The target is the 2,3-diphosphoglycerate-dependent phosphoglycerate mutase of Aphidomorpha, with the sequence: MTGRRIVVMARHGESEWSKNNVFCGWYDSHLSDRGINEALECAELLKKSNYKFDKAYTSLLTRAHQTLKIITEHIGQPNLPVEESWRLNERHYGALTGFNKAEVAEKYGENQVQIWRRSFDVLPPEMDKSHTYYMSIWCHPKIVAHSYTTSEKFPSTESLKETMGRVIPYWDDFIVPNIKRGQRILIVAHGTVLRSLIKYLDGISDNDICSINIPSGIPFVYEFDDDMNVVSSKQFLGDKKRIEEGIARAASIGSH

The starting design is a 64-residue minibinder, with the sequence: MRELTPEEREILRRIDSEYEEYLRDIEENFSPEERERIRRALEEGFRYALENGLGEIRRRARRQ

Structure prediction before any mutation:
Amino acid sequence: MTGRRIVVMARHGESEWSKNNVFCGWYDSHLSDRGINEALECAELLKKSNYKFDKAYTSLLTRAHQTLKIITEHIGQPNLPVEESWRLNERHYGALTGFNKAEVAEKYGENQVQIWRRSFDVLPPEMDKSHTYYMSIWCHPKIVAHSYTTSEKFPSTESLKETMGRVIPYWDDFIVPNIKRGQRILIVAHGTVLRSLIKYLDGISDNDICSINIPSGIPFVYEFDDDMNVVSSKQFLGDKKRIEEGIARAASIGSH
Amino acid sequence: MRELTPEEREILRRIDSEYEEYLRDIEENFSPEERERIRRALEEGFRYALENGLGEIRRRARRQ
């Protein structure tokens, strides 16, 4: 395509909480040692393919920023402009935040956990002030700064549906205009956020999106024509075996 | 005389660690004018966490 436009997307490396199979969401967990290595491998794939960017988009959460910093330094763009937004934060898991899958299954039953993990639109229980991680999220400096200057109401729980409801307008209103101006875009974000974009861009049904898994540390590329029609859908970089193993690992952790 | 449970010690370490990390984040990432507003909100929020989310820590402090 003569008017080819590209966007590179990547899921952050493993966090300390995802290492322990803990529902993370808006809790600001840092990268694990494995997560740092995954970010370095992501960066090496981008460097080997000679990707350069004009702007990056990411969430407010540290694990995404850590991954992004490793990428930009490795590809020789340490001063790449970065736009951050709460609208790119991971799905908010409500009261499940901070508990691992076994703890949640013991409390609510295995069937209920599967409903929350596999449904497009079923909300976990809300996080309220009594939750042990409530203040960890709501006193986060970037959340405090944003809530002081806006009347927007942040979620206390989300399904994929609610997450998509904040991600897609941000894509359409803030990211797409810069793609149309010819900027080369990098997005470093989270599993549910990237699934929201993939669902929207590829027209994936509510039922089918629940089986889509995004590997940590393996970048993928979307290509668009000048009218923002998708002409090449989520092409992962790197070795096919590595990609398959990454997808299988994401599926077994049950990040959905 | 009672020692904190392992869980209670971990909660206290987490609160202290998050508070210090958030203070560093404020200094690194916000203007001097913004820092005051954000720092005050942090102090209020983490004071609330200590007073109301960790009854055992408060109970132990009264015994000492």
């Amino acid at each position: 395509m003569t008017g080819r436009r590209i966007v590179v997307m990547a899921r952050h490396g493993e966090s300390e909480w995802s290492k322990n199979n803990v529902f993370c969401g808006w809790y600001d967990s840092h990268l694990s040692d494995r997560g740092i290595n995954e970010a370095l491998e992501c960066a090496e794939l981008l460097k080997k393919s000679n990707y350069k960017f004009d702007k990056a988009y990411t969430s407010l959460l540290t694990r995404a920023h850590q991954t992004l910093k490793i990428i930009t330094e490795h590809i020789g763009q340490p001063n790449l402009p970065v736009e951050e937004s709460w609208r790119l934060n991971e799905r908010h898991y409500g009261a499940l935040t901070g508990f691992n899958k076994a703890e949640v299954a013991e409390k609510y039953g295995e069937n209920q956990v599967q409903i929350w993990r596999r449904s497009f639109d079923v909300l976990p229980p809300e996080m309220d002030k009594s939750h042990t991680y409530y203040m960890s999220i709501w006193c986060h400096p970037k959340i405090v700064a944003h809530s002081y200057t806006t009347s927007e109401k942040f979620p206390s729980t989300e399904s994929l549906k609610e997450t998509m409801g904040r991600v897609i307008p941000y894509w359409d209103d803030f990211i797409v205009p810069n793609i149309k101006r010819g900027q080369r875009i990098l997005i470093v974000a989270h599993g549910t956020v990237l699934r929201s974009l993939i669902k929207y861009l590829d027209g994936i049904s509510d039922n089918d999106i629940c089986s889509i898994n995004i590997p940590s540390g393996i970048p993928f590329v979307y290509e668009f024509d000048d009218d923002m029609n998708v002409v090449s859908s989520k092409q992962f970089l790197g070795d096919k075996k590595r990609i398959e193993e990454g997808i299988a690992r994401a599926a077994s952790i049950g990040s959905h | 005389m009672r020692e904190l449970t392992p869980e209670e010690r971990e909660i206290l370490r987490r609160i202290d660690s998050e508070y210090e990390e958030y203070l560093r984040d404020i200094e690194e990432n916000f203007s001097p004018e913004e820092r005051e507003r954000i720092r005050r909100a942090l102090e209020e929020g983490f004071r609330y966490a200590l007073e109301n989310g960790l009854g055992e820590i408060r109970r132990r402090a009264r015994r000492q």

The site on the target combines a helical stretch (Y133, M135, S136, C139, P141, K142, V144, A145 and Y148) with loop residues (Y27, D28, H30, K129, S130, T132 and H140). The binder meets it with two helices and the loop between them. All structures and binding effects described here come from computation, not from measurement. Every substitution is made in the binder, and each trial is compared with the parent sequence, meaning the best design up to that point.

The first trial makes the substitution L42->M in helix 2, and predicted affinity is much lower. In the parent sequence, L42 lies against the target's C139 and P141; with methionine, no reliable bound arrangement emerges. Both side chains are hydrophobic, so the loss suggests that the compact, branched shape of leucine matters here.

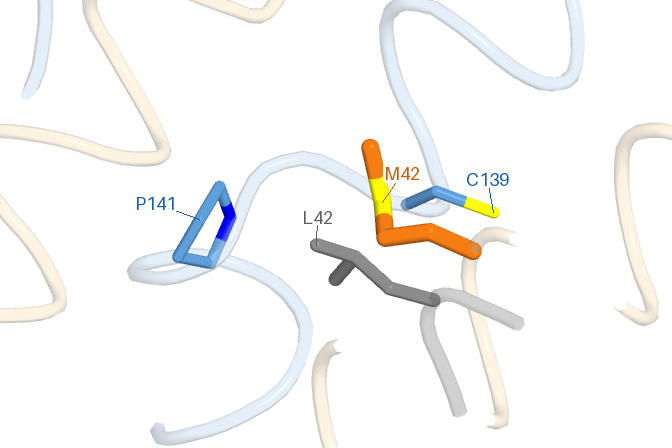
L42->M overlaid on the parent pose near target C139 and P141, with the old side chain gray, the new one orange and target residues blue. In every panel, a dashed line is a polar contact in that particular model; the text goes by what most predictions agree on, which may be fewer bonds.

Trial 2 combines R14->N, Y22->Q and R37->G. Predicted affinity falls sharply, and the binder's position becomes uncertain. In helix 1, R14 normally hydrogen-bonds to target T132 and S136 and rests on Y133, while Y22 bonds to the backbone of S136 and covers C139, H140 and P141. R37, in helix 2, leans on target Y148. All three replacements are smaller, and glycine also tends to weaken a helix, so the loss cannot be assigned to one change.

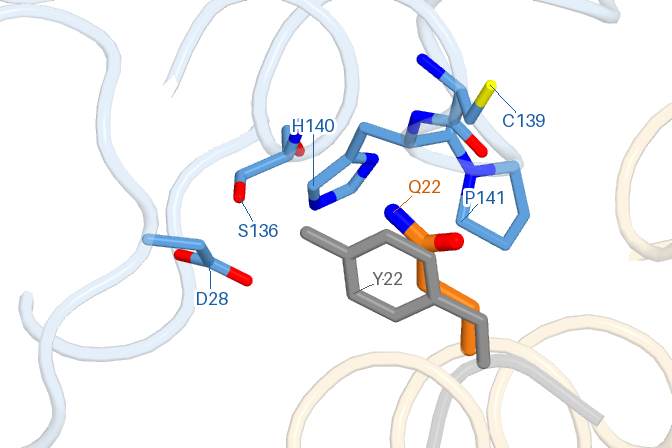
Y22->Q overlaid on the parent pose, with target D28, S136, C139, H140 and P141.

With E18->S, E21->A and L42->S in trial 3, predicted affinity is again far lower. The parent's E18 hydrogen-bonds to target Y27 and S136, and E21 to H30. Serine is probably too short to replace the first glutamate, alanine has no side-chain acceptor, and S42 offers a hydroxyl to a largely nonpolar patch. The variant has no dependable pose that could separate these effects.

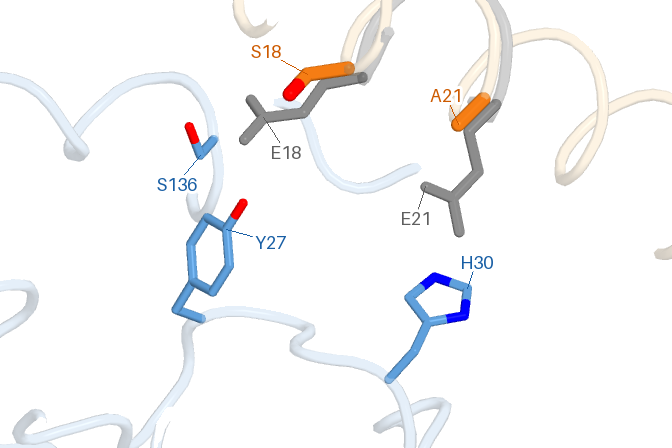
E18->S and E21->A superimposed on the parent pose beside target Y27, H30 and S136.

Trial 4 tests Y22->T alone, which lowers predicted affinity greatly. Threonine retains a hydroxyl but holds it close to the binder's backbone, and it has no ring to spread over target C139, H140 and P141. The model no longer places the binder with confidence, plausibly because tyrosine's reach and broad surface are both gone.

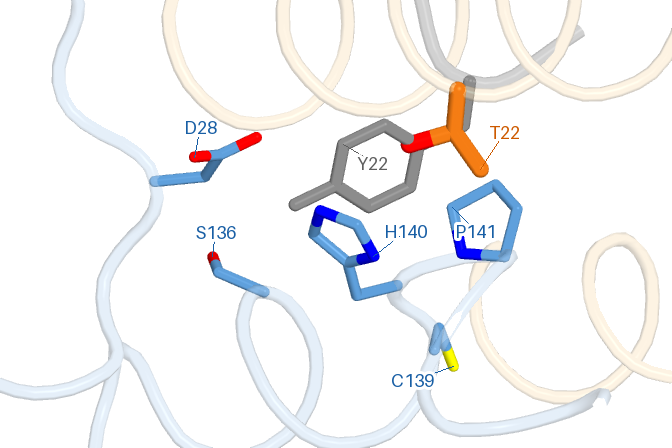
Y22->T set into the parent pose among target D28, S136, C139, H140 and P141.

The substitutions in trial 5 are E21->L, Y22->F and Y48->D, and the result is a much lower predicted affinity. Phenylalanine preserves the ring at position 22 but lacks the hydroxyl for bonding to the backbone of target S136. Leucine cannot hydrogen-bond to H30, and aspartate puts a charge where Y48 of helix 2 lay against target M135. No clear binding mode remains, and the trial does not establish whether losing the hydroxyl alone would be tolerated.

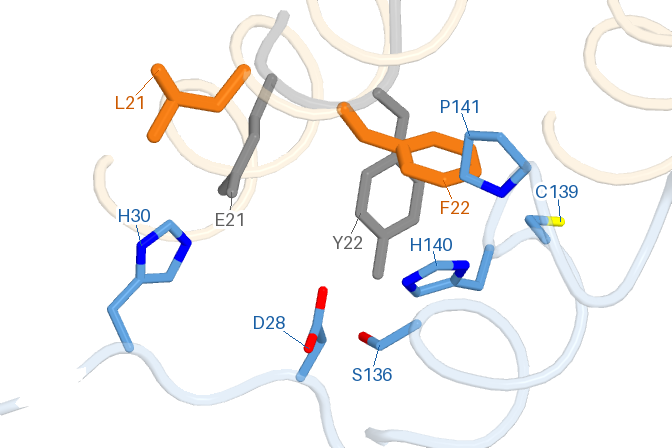
Y22->F and E21->L overlaid on the parent pose, with target D28, H30, S136, C139, H140 and P141.

Trial 6 introduces D25->A, I38->L and Y48->K. Here too predicted affinity drops steeply, with no trustworthy pose. In the parent, D25 of helix 1 touches target P141, and I38 of helix 2 fits against P141, V144 and A145. Leucine has the volume of isoleucine but branches at a different carbon, which may spoil that fit. The shorter side chain at 25 or the charge introduced beside target M135 could equally contribute.

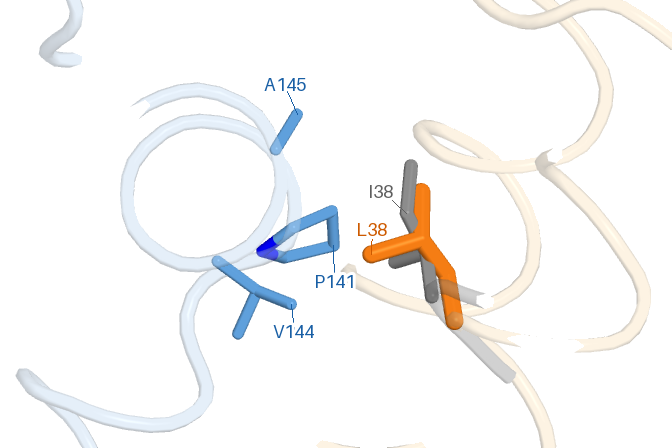
I38->L placed on the parent pose next to target P141, V144 and A145.

For R14->F, R62->A and R63->E, in trial 7, predicted affinity is far below the parent's, and the complex is poorly defined. R62 and R63, near the binder's C-terminus, have no lasting contact with the target. Suspicion therefore falls on position 14, where phenylalanine cannot donate hydrogen bonds to target T132 and S136, although the altered terminal charge may also matter.

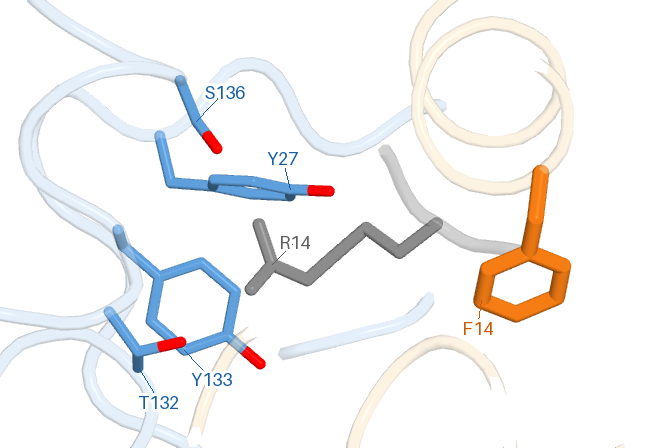
R14->F overlaid on the parent pose, with target Y27, T132, Y133 and S136.

Trial 8 makes the single substitution L42->Y, giving much lower predicted affinity. A large ring with a polar tip replaces the leucine against target C139 and P141, and the resulting pose is too uncertain to interpret. Together with the methionine result, this suggests a space that suits leucine's particular size and shape.

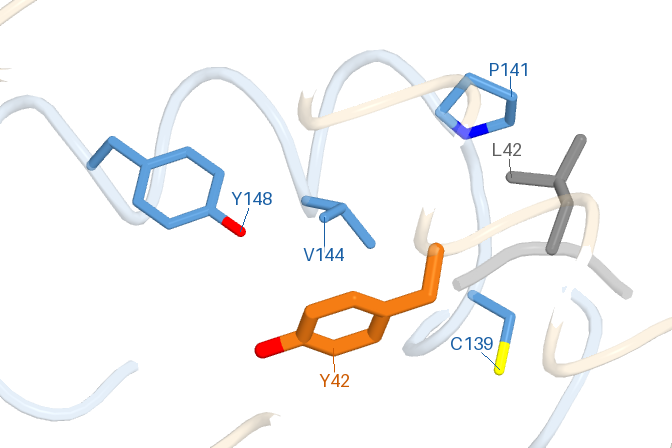
L42->Y shown with target C139, P141, V144 and Y148.

When trial 9 introduces R14->I by itself, predicted affinity is far lower and the binder has no settled position. Isoleucine supplies hydrophobic surface, but has neither arginine's length nor its guanidinium group. The likely cost is the hydrogen bonding to target S136 and to both the side chain and backbone of T132, which asparagine would struggle to reach and phenylalanine could not supply.

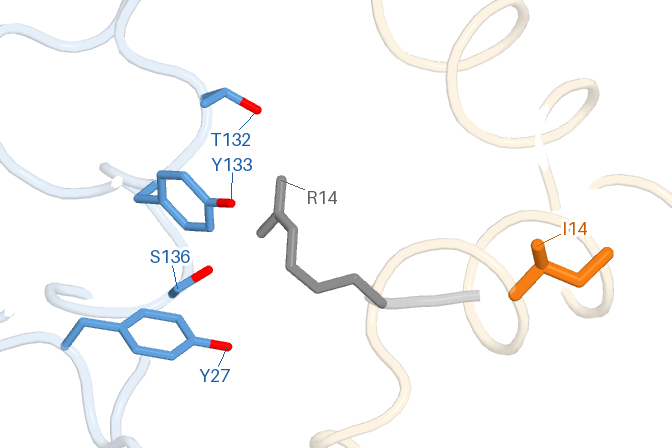
R14->I superimposed on the parent pose near target Y27, T132, Y133 and S136.

In trial 10, Y22->N brings a large fall in predicted affinity. Asparagine can form hydrogen bonds, but is probably too short to reach the backbone of target S136 while covering C139, H140 and P141. As with threonine, no convincing complex is found, so polarity alone appears insufficient at this position.

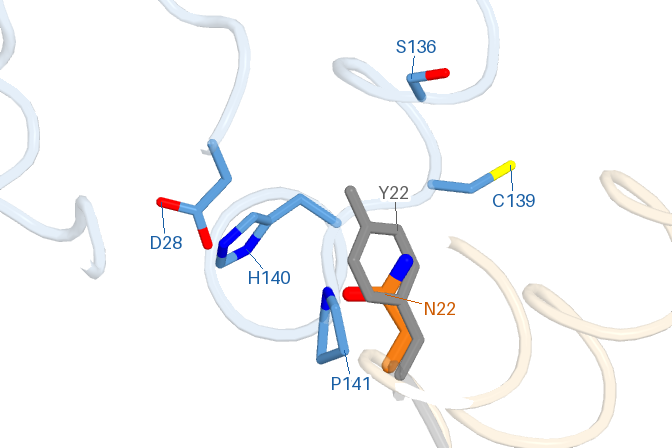
Y22->N laid over the parent pose, with target D28, S136, C139, H140 and P141.

Trial 11 alters helix 2 with R37->Q, I38->V and A41->Y, and predicted affinity ends up much lower. Glutamine shortens the side chain facing target Y148, and valine removes a carbon from the contact with P141, V144 and A145. Tyrosine adds considerable bulk where the methyl group of A41 meets target V144. Either a gap or crowding is conceivable, but the modelled binding is too ill-defined to tell.

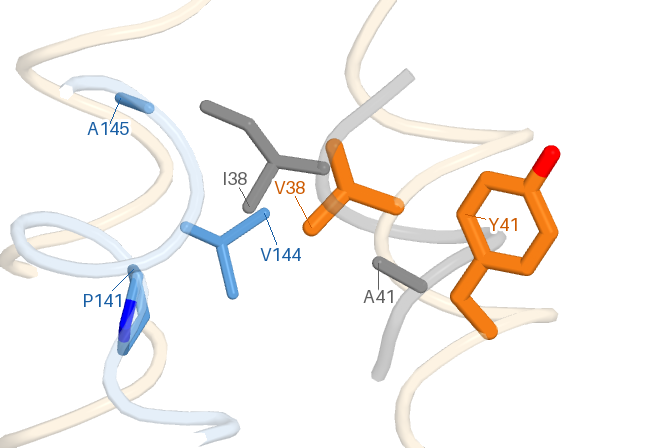
I38->V and A41->Y overlaid on the parent pose beside target P141, V144 and A145.

Trial 12 brings together E21->L, F30->Y and I38->F. The predicted affinity is far lower, without a credible bound structure. F30, in the binder's loop, normally lies against target P141, K142 and A145, sharing P141 and A145 with I38. Enlarging both residues may overfill this region, while leucine at 21 also gives up the hydrogen bond to target H30.

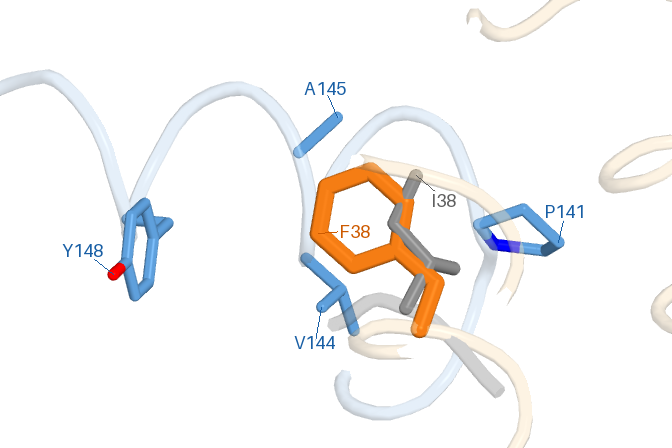
I38->F set into the parent pose, with target P141, V144, A145 and Y148.

With I15->L, E34->M and N52->Y in trial 13, predicted affinity is higher. None of the three original residues makes a steady contact with the target, and L15 in helix 1 still makes none. In helix 2, however, M34 now rests on target A145 and Y52 on S130. Methionine offers a nonpolar chain to alanine's methyl group, and tyrosine reaches farther than asparagine. These added contacts plausibly extend the interface, though no single substitution can be credited. All three are carried forward in the new parent sequence.

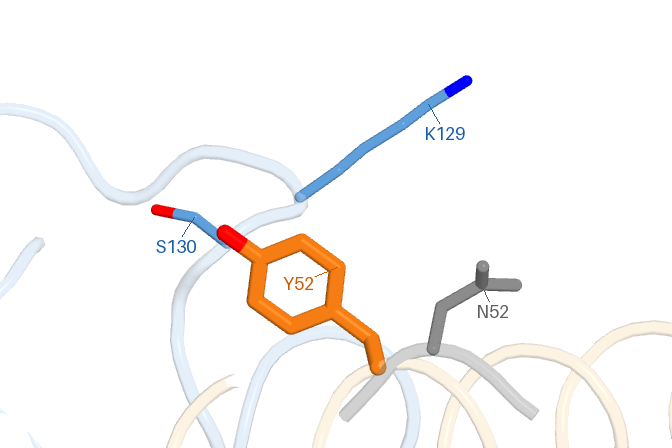
N52->Y shown with target K129 and S130.

Trial 14 applies N29->D, A41->I and F46->V to this parent, and predicted affinity declines sharply. N29, at the end of helix 1, only grazes target K142, so aspartate might offer some charge attraction. In helix 2, isoleucine may crowd target V144, and valine removes the ring that lay against C139. With no reliable pose for the variant, these possibilities remain unresolved.

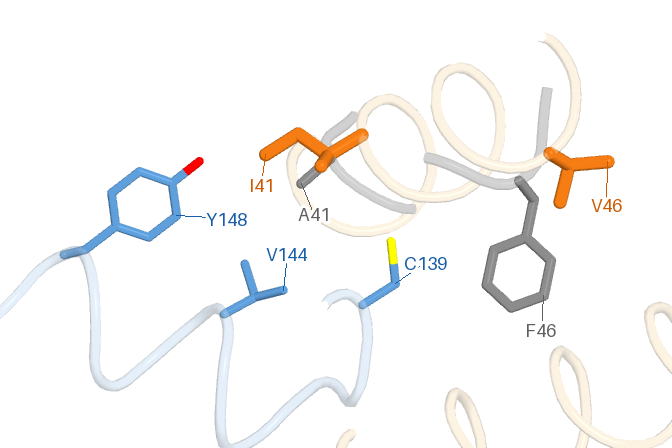
A41->I and F46->V overlaid on the parent pose near target C139, V144 and Y148.

The sole substitution in trial 15 is E18->D, for which predicted affinity is much lower. The charge is unchanged, but the side chain is one methylene shorter, and the binder's placement becomes doubtful. E18 both lies against target Y27 and hydrogen-bonds to Y27 and S136, so the result suggests that the carboxylate needs glutamate's full reach.

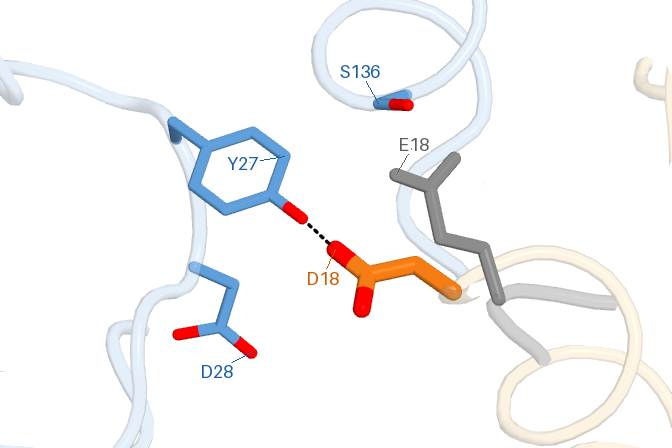
E18->D shown with target Y27, D28 and S136.

Trial 16 combines E21->W, I38->V and F46->S, leaving predicted affinity far lower and the pose unresolved. The parent's E21 sits close to the like charge of target D28, but also touches and hydrogen-bonds to H30. Tryptophan would remove the repulsion along with the carboxylate that makes this bond. Any benefit may be outweighed by that loss or by reduced packing at binder positions 38 and 46.

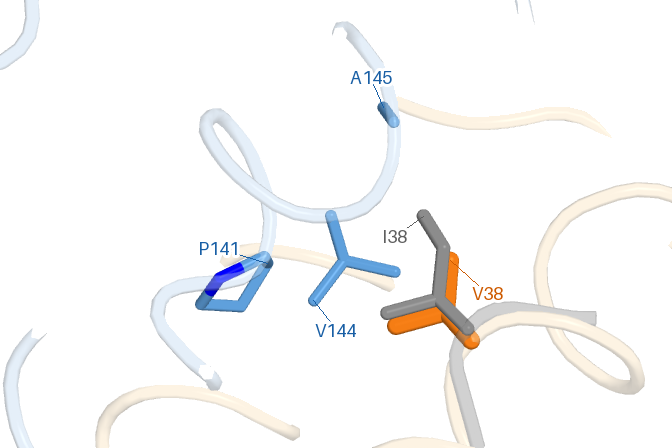
I38->V superimposed on the parent pose, with target P141, V144 and A145.

Trial 17 makes the substitution I11->L in helix 1, and predicted affinity is much higher. I11 has no persistent target contact, and L11 only brushes target T132, which hardly explains so large a gain. Leucine generally favors helices more than isoleucine does, so it may steady the turn preceding R14, but this is an inference. The substitution is kept.

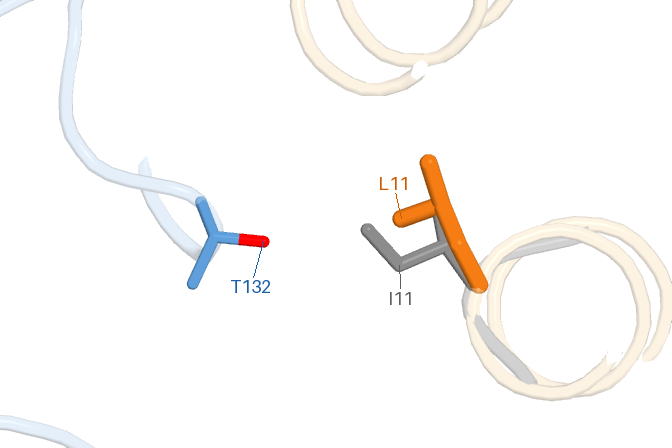
I11->L shown with target T132.

The best design overall carries I11->L, I15->L, E34->M and N52->Y, and has a confidently modelled interface and much higher predicted affinity than the starting design. Its sequence is: MRELTPEERELLRRLDSEYEEYLRDIEENFSPEMRERIRRALEEGFRYALEYGLGEIRRRARRQ

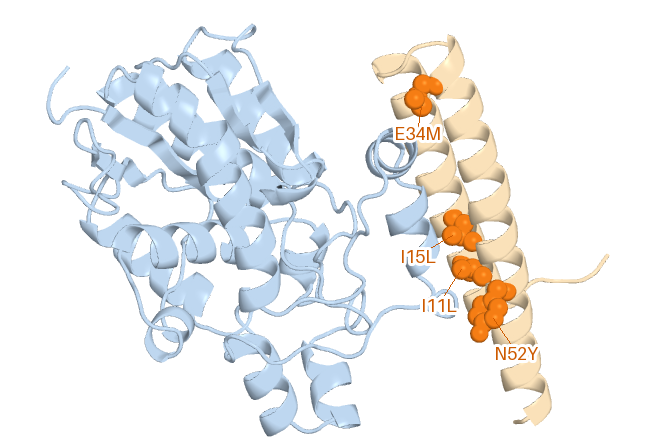
The whole final complex, with the target pale blue, the binder pale orange and the side chains that differ from the start as orange spheres.

For this target, the predictions favor long, well-placed hydrogen-bonding side chains on the binder's first helix. Arginine at 14 serves target T132 and S136, glutamate at 18 serves Y27 and S136, and tyrosine at 22 joins a bond to the S136 backbone with packing over C139, H140 and P141. Leucine at 42 suits the surface at C139. Single substitutions support each of these four choices.

Around them, the predictions favor retaining F30, I38 and a small A41 by the target's P141–A145 stretch, F46 by C139, Y48 by M135, R37 by Y148, D25 by P141 and E21 by H30, although these were changed only in combinations. The predicted gains come at the margins, from leucine at 11 and from L15, M34 and Y52 as a group. The changes to avoid are shortening the polar side chains at 18 and 22, making position 14 hydrophobic, and reshaping the leucine at 42, since even replacements as conservative as E18->D and L42->M greatly lower predicted affinity.